# Reading a minibinder interface against a DUF5615 protein

The starting design was a helical minibinder of 71 residues, set against a DUF5615 domain-containing protein from Betaproteobacteria. Every structure and binding verdict here came from computation, with no experimental measurement behind it.

Target sequence: MAALLLDENLPRSTADALARAGHDVLHIAQAEAAAEDRRVLALARASGRVLVTFDADFGDLVYRRGEPVPPAILYLRLHPIDGAVAAALVLQALDEPVQGQFVVCTREGLRRRALPPQP

Starting binder: GIRELERRMSPHTAAILRKSAKQFARYARENGGASVEDFERDFESLQREHGFRDPELARRYLLLQFLRPAF

Backbone model:
Amino acid sequence: MAALLLDENLPRSTADALARAGHDVLHIAQAEAAAEDRRVLALARASGRVLVTFDADFGDLVYRRGEPVPPAILYLRLHPIDGAVAAALVLQALDEPVQGQFVVCTREGLRRRALPPQP
Amino acid sequence: GIRELERRMSPHTAAILRKSAKQFARYARENGGASVEDFERDFESLQREHGFRDPELARRYLLLQFLRPAF
Repeated sequence: MAALLLDENLPRSTADALARAGHDVLHIAQAEAAAEDRRVLALARASGRVLVTFDADFGDLVYRRGEPVPPAILYLRLHPIDGAVAAALVLQALDEPVQGQFVVCTREGLRRRALPPQP
Repeated sequence: GIRELERRMSPHTAAILRKSAKQFARYARENGGASVEDFERDFESLQREHGFRDPELARRYLLLQFLRPAF
């Protein structure tokens, strides 16, 4: 089971479903209100948690701007949002090891990329 | 403006809406734009999932955040 950090705009129902599945879930709304993306990324890294987010800007932060990487990033491309579907996509991604990956999760499937190596 | 709306909502709600506006803006760019219907559908889903206490205020704030050129 994974230790997860859910970005602030993930639904509570997503966090609840993942916790029911036996994962260790930290939801940004519970840990820190109104956080900037760099601070969210730093928290995921420092706490050793897989970052779960709807926000593509985390890709820019790690690939282009060289920010320190968390164990993995699960980027959910889901429109409109749906808490149960978001949880299902995360669970699907976690069926395989995600360490060191940036995973784009859509209803059509998953695409996986290696996160940048750390210095 | 935006600051006035921010004063009328919790910091938590404002943060959710700012991040959601970024997500919607990215989606719109990748899909060649977004209609009013797309925006309204997204807002309805956000309201359902988060239960904002003042939906009209939240909707207006989301729209203003989405339309900002520098986010």

The binder met the target with its second and third helices. On helix 2, H12, I16 and K19 lay along the target's D7–N9 loop, while K19 and K22 formed salt bridges with an acidic patch comprising target D7, D37, D55 and D57. Further along, binder Q23 hydrogen-bonded to the backbone of target L78, Y27 leaned against target H79, and E30 paired with target R77. Helix 3 covered the target's H79–G83 stretch and reached its N9, P11 and S13.

Each candidate carried one or more replacements in the binder and was compared with the working design, the best one up to that point.

## Candidate 1: K19H, D38A, E49R

K19H, D38A and E49R together made the design less likely to bind, by the model, which could not place it with confidence. K19 had paired with target D7 and D37, a job that a shorter, mostly neutral histidine would probably do poorly. E49 had hydrogen-bonded to target S13 and the G83 backbone, while D38 only grazed target H79. The blame could not be divided among them.

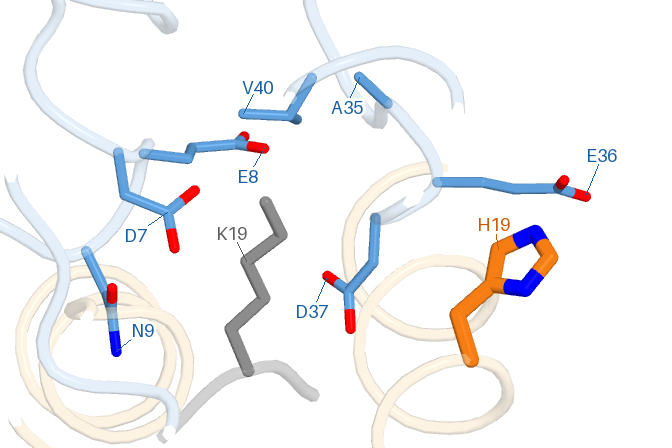
K19H overlaid on the earlier pose near target D7, E8, N9 and D37, with the old side chain gray, the new one orange and target residues blue. In every panel, a dashed line is a polar contact in that particular model; the text follows the consensus of the predictions, so the two can differ.

## Candidate 2: E6R, H50A

With E6R and H50A, the model judged binding more likely. Position 6, on helix 1, had no lasting target contact before or after. Alanine gave up the contact H50 had made with target N9, but binder H12 and A15 now nestled against target E8, and Q23 against target I81. The binder may have settled more comfortably, though neither replacement was tested alone. This became the working design.

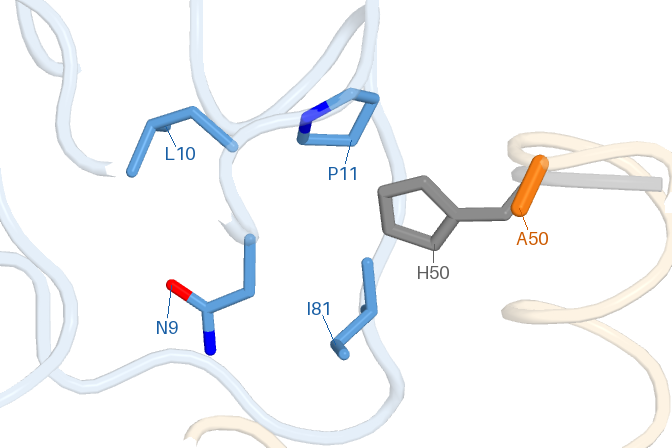
H50A beside target N9, L10, P11 and I81.

## Candidate 3: A15L, I16L

The pair A15L and I16L left the design much less likely to bind in the model, with no reliable pose. A15 had sat against target E8 and A34, and I16 against E8 and N9. Leucine adds bulk at 15 and moves the branch point at 16, so either could have crowded this close approach.

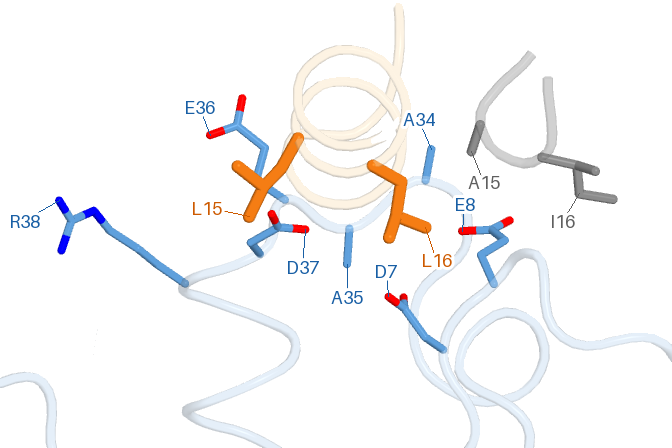
A15L and I16L laid onto the earlier pose, near target D7, E8 and A34.

## Candidate 4: F24P, D42E

F24P with D42E made binding far less likely, by the model, and left the binder's placement uncertain. F24 had only brushed target H79, but proline lacks the backbone NH that a helix needs and may have distorted helix 2. The longer glutamate might also have disturbed the hydrogen bond from D42 to target H79.

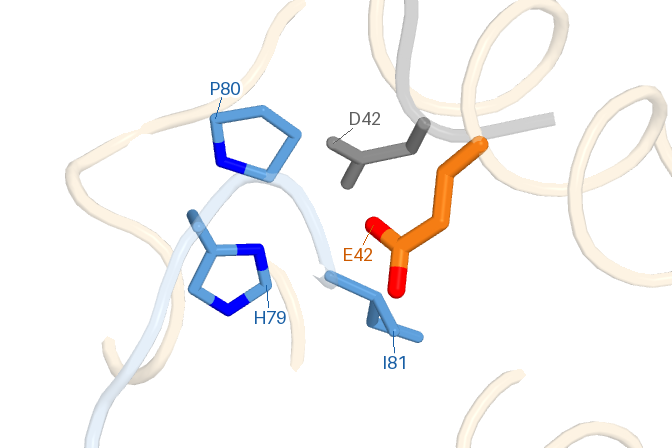
D42E overlaid on the earlier pose beside target H79, P80 and I81.

## Candidate 5: Y27E

On its own, Y27E made the design much less likely to bind, according to the model. No dependable pose emerged. The tyrosine ring had rested against target H79, and glutamate probably could not supply the same broad, flat surface.

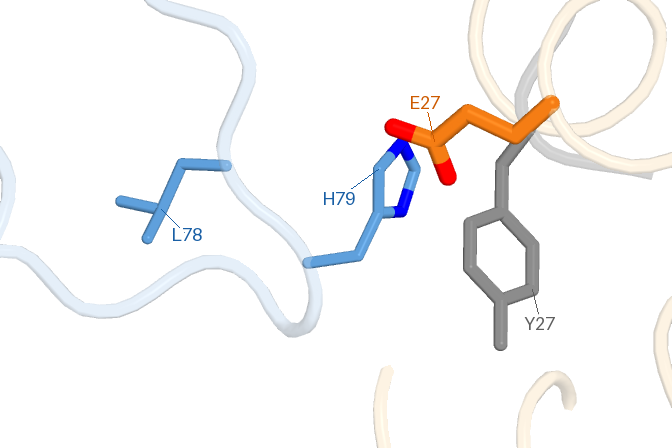
Y27E placed on the earlier pose next to target L78 and H79.

## Candidate 6: K19I, S20D

After K19I and S20D, the model rated binding far less likely and could not settle on a pose. Isoleucine cannot form the salt bridges K19 had made with target D7 and D37. S20 had lain at the edge of contact with target N9 and I81, and aspartate brought negative charge toward an already acidic loop. Either could have hurt.

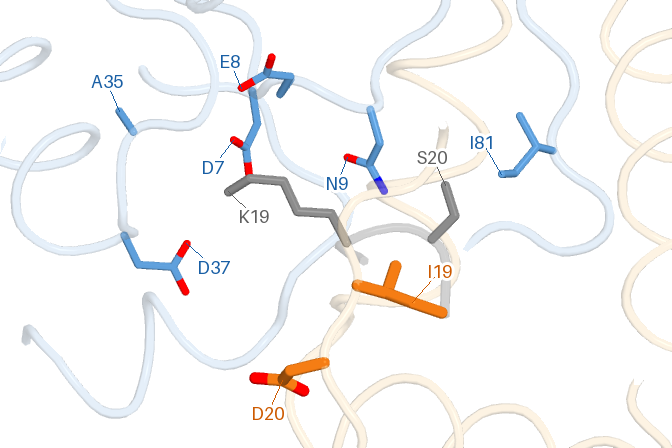
K19I and S20D overlaid on the earlier pose, with target D7, E8, N9, D37 and I81.

## Candidate 7: I16V

I16V made the design much more likely to bind, by the model. Valine, one carbon smaller, kept the contacts with target E8 and N9. Around it, binder S20 gained a hydrogen bond to target N9, K22 pressed against target D55 and F24 against target H79, although S45 lost a hydrogen bond to the target's I81 backbone. Trimming the side chain plausibly let helix 2 seat more snugly. V16 was carried forward.

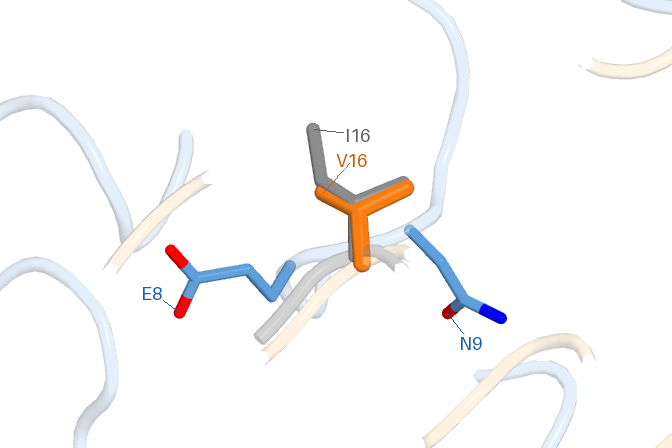
I16V against target E8 and N9.

## Candidate 8: D38E

With D38E, the design became far less likely to bind in the model, and its pose was unresolved. D38, on helix 3, had no consistent target contact in the working design, so the contacts did not explain the result.

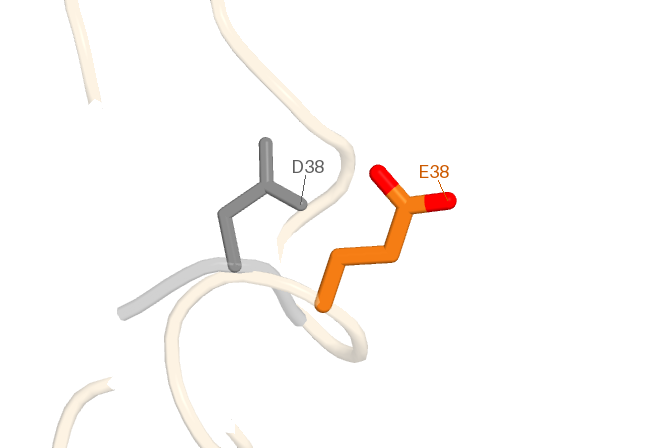
D38E on the earlier pose, with no target residue close enough to draw.

## Candidate 9: R41K, E49Q

R41K and E49Q gave a design that the model found much less likely to bind and could not position reliably. R41 had only skimmed target H79 and P80. Glutamine removed the charge of E49, which had sat close to the like-charged target D82, but it may also have weakened the hydrogen bonds to target S13 and G83.

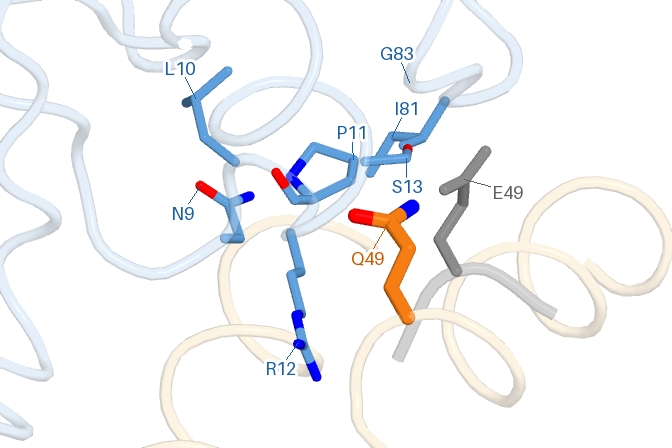
E49Q laid onto the earlier pose near target P11, S13 and G83.

## Candidate 10: H12Y

Under H12Y, binding was far less likely by the model, with no trustworthy placement. H12 had hydrogen-bonded to target E8 and lain against E8 and A29. Tyrosine's larger ring and more distant polar group probably could not reproduce that fit.

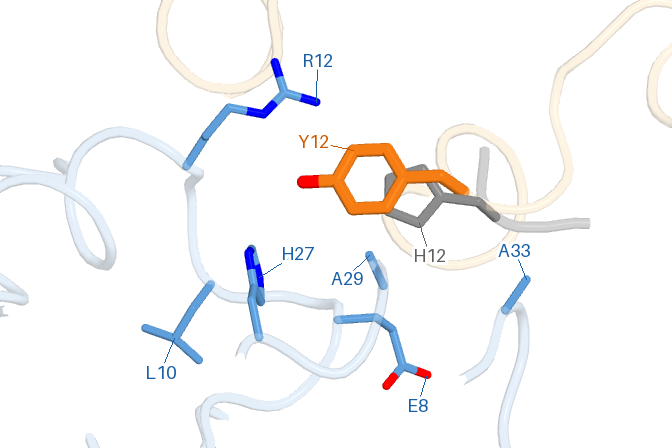
H12Y near target E8, H27, A29 and A33.

## Candidate 11: A15E, E49D

The model scored A15E plus E49D as much less likely to bind. E15 still touched target E8 and A34, but placed one acid beside another. The shorter D49 kept target P11 and no longer sat close to D82, yet lost the hydrogen bonds to S13 and G83. Elsewhere, binder K19 slipped off target E8 and R26 off target A56. New bonds from K19 to target D55 and from S45 to the target's I81 backbone apparently did not compensate.

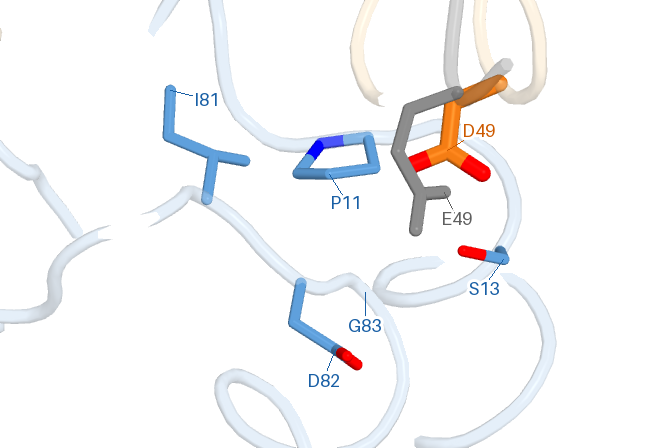
E49D beside target P11, S13, D82 and G83.

## Candidate 12: K22H, R26N, R41Q

K22H, R26N and R41Q left the binder far less likely to bind, by the model, and without a clear pose. K22 had formed salt bridges with target D55 and D57, R26 had lain against target A56, and R41 had been peripheral. Removing so much positive charge plausibly weakened attraction to the acidic patch.

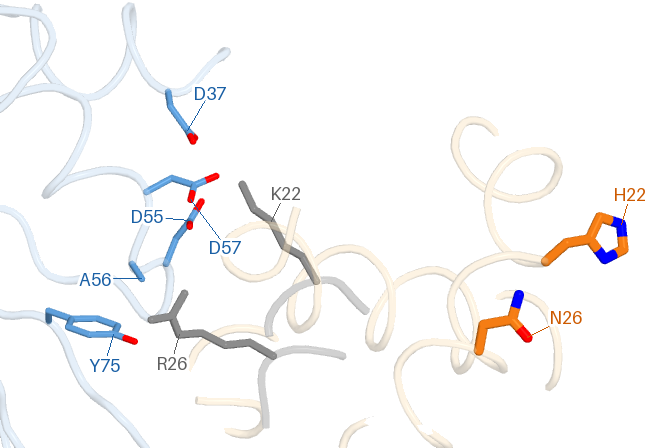
K22H and R26N overlaid on the earlier pose near target D55, A56 and D57.

## Candidate 13: V16S, K22T, R26W

Combining V16S, K22T and R26W made binding much less likely in the model, which offered no convincing arrangement. Serine gave up valine's nonpolar surface beside target E8 and N9, threonine lacked the charge to pair with target D55 and D57, and tryptophan put a rigid ring by target A56. Any of these could have contributed.

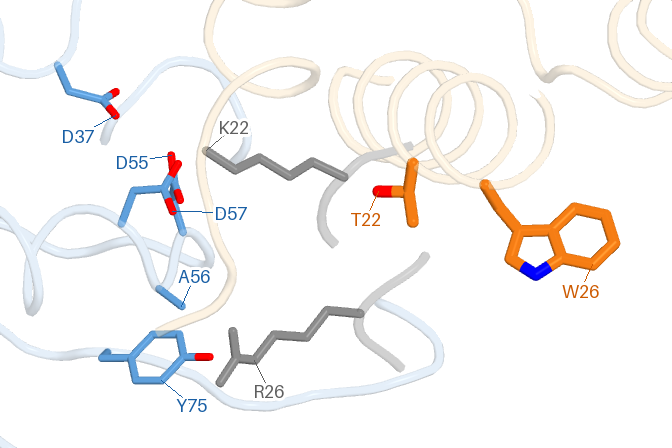
K22T and R26W near target D37, D55, A56 and D57.

## Candidate 14: S20D, F24L

For S20D with F24L, the model called binding far less likely, and the pose was indeterminate. S20 had hydrogen-bonded to target N9, and F24 had rested against target H79 and I81. Aspartate had now appeared at 20 in two weaker candidates, though never alone, and losing the aromatic ring could also have mattered.

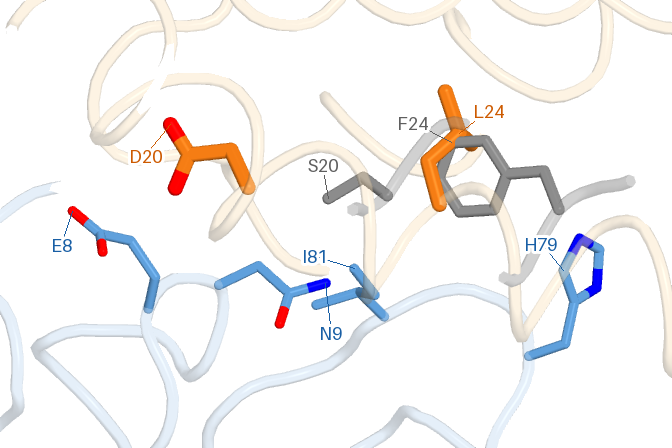
S20D and F24L laid onto the earlier pose, with target E8, N9, H79 and I81.

## Candidate 15: E37A, D42H, A50F

E37A, D42H and A50F made the design more likely to bind, by the model. Binder position 37 stayed out of regular contact, and H42 kept a hydrogen bond and close contact with target H79. Where alanine had made no steady contact, F50 spread across target N9, L10 and P11. Binder S45 also met target P80 and regained its bond to the I81 backbone. The added surface may have helped, as may shedding two acids near an acidic target. All three were carried forward, with the credit undivided.

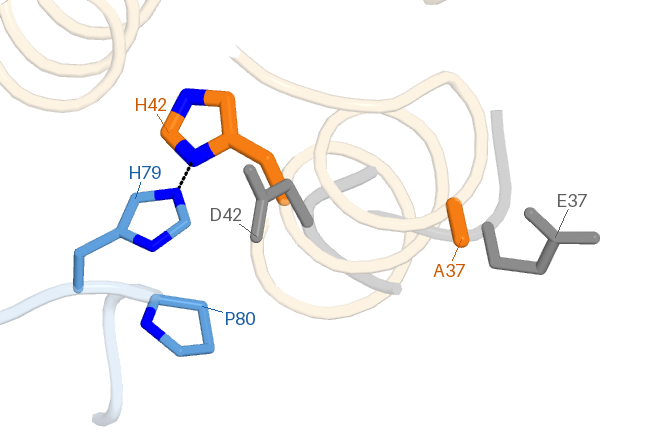
D42H and E37A, with target H79 and P80.

## Candidate 16: A15Y

By the model, A15Y made the design much less likely to bind. Tyrosine kept target E8 and A34 and added hydrogen bonds to D7 and the A35 backbone. However, binder H12 lost target A29, V16 lost target E8, and K19 traded its salt bridge with target D7 for one with D55. The large ring seems to have won its contacts by displacing its neighbors.

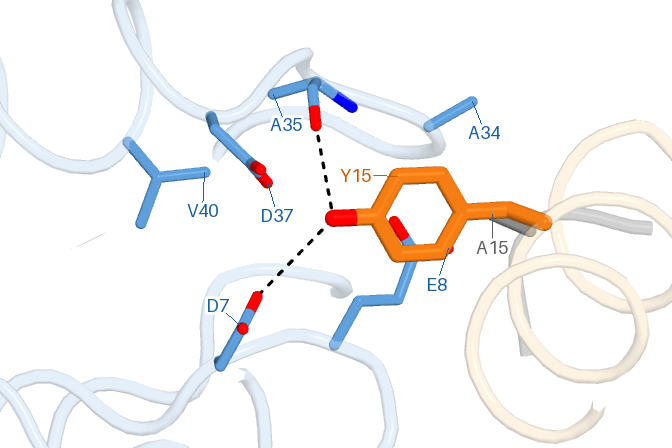
A15Y among target D7, E8, A34 and A35.

## Candidate 17: R41T

R41T left the design about as likely to bind as before, by the model. Threonine sat against target P80, which arginine had only grazed, but binder H42 lost its hydrogen bond to target H79 and S45 lost contact with P80. The changes may have canceled out, and the working design kept R41.

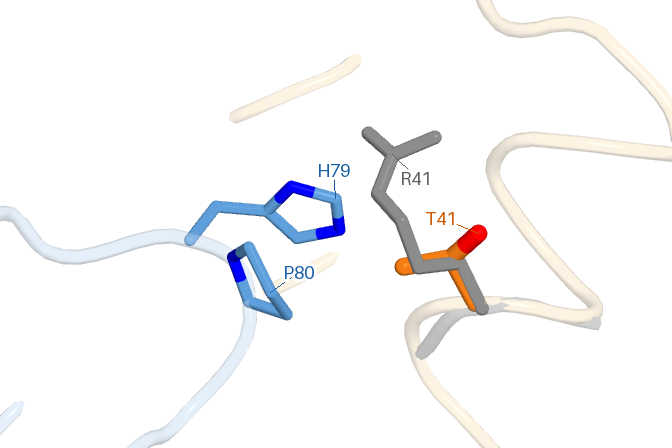
R41T beside target H79 and P80.

## Candidate 18: H12I, R26K

With H12I and R26K, the model considered binding far less likely. I12 touched target A29 and A33 but lost E8, to which its side chain cannot hydrogen-bond. K26 kept the contact with target A56, while binder S45 lost target P80. Given the H12Y result, position 12 was the likelier cause, though it was not isolated here.

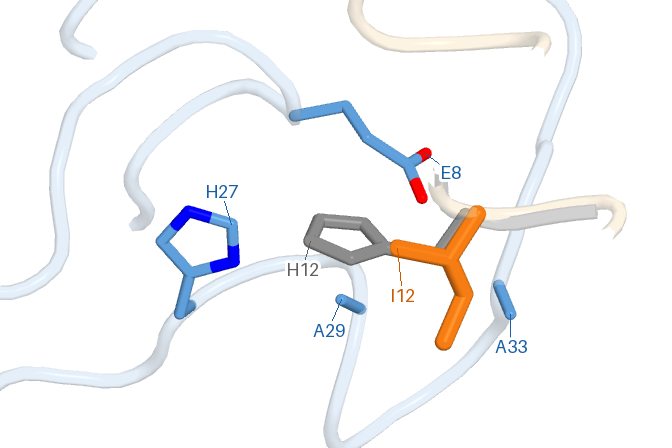
H12I near target E8, H27, A29 and A33.

## The final design

Candidate 15 was the best overall, with a confidently predicted interface, and by the model it was far more likely to bind than the start. It differed from the starting binder by E6R, I16V, E37A, D42H and H50F.

Final binder: GIRELRRRMSPHTAAVLRKSAKQFARYARENGGASVADFERHFESLQREFGFRDPELARRYLLLQFLRPAF

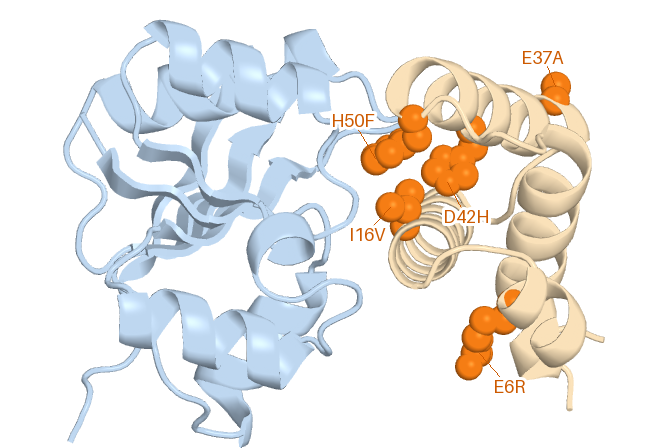
The whole final complex, with the target pale blue, the binder pale orange and side chains that differ from the start as orange spheres.

## What this target wants

Along the target's D7–N9 loop, the predictions favored a compact binder surface: histidine at 12 to hydrogen-bond with target E8, alanine at 15, valine at 16 and serine at 20 to bond with target N9. Valine at 16 was the one gain traced to a single replacement.

Facing the acidic patch, the favored designs kept lysines at 19 and 22, with R26 nearby. Around target H79, they used aromatic rings at 24 and 27 and a hydrogen-bonding side chain at 42, flanked by Q23 and E30. On helix 3, they kept glutamate at 49 to reach target S13 and G83, and accommodated phenylalanine at 50 over target N9–P11. Position 41 tolerated threonine.

The predictions argued against tyrosine at 12 or 15, glutamate at 27 and, for unexplained reasons, glutamate at 38. Evidence from combined replacements also counseled against losing either lysine, altering E49, or putting aspartate at 20 or proline at 24. Extra contacts were not favored when they came at the expense of the existing fit.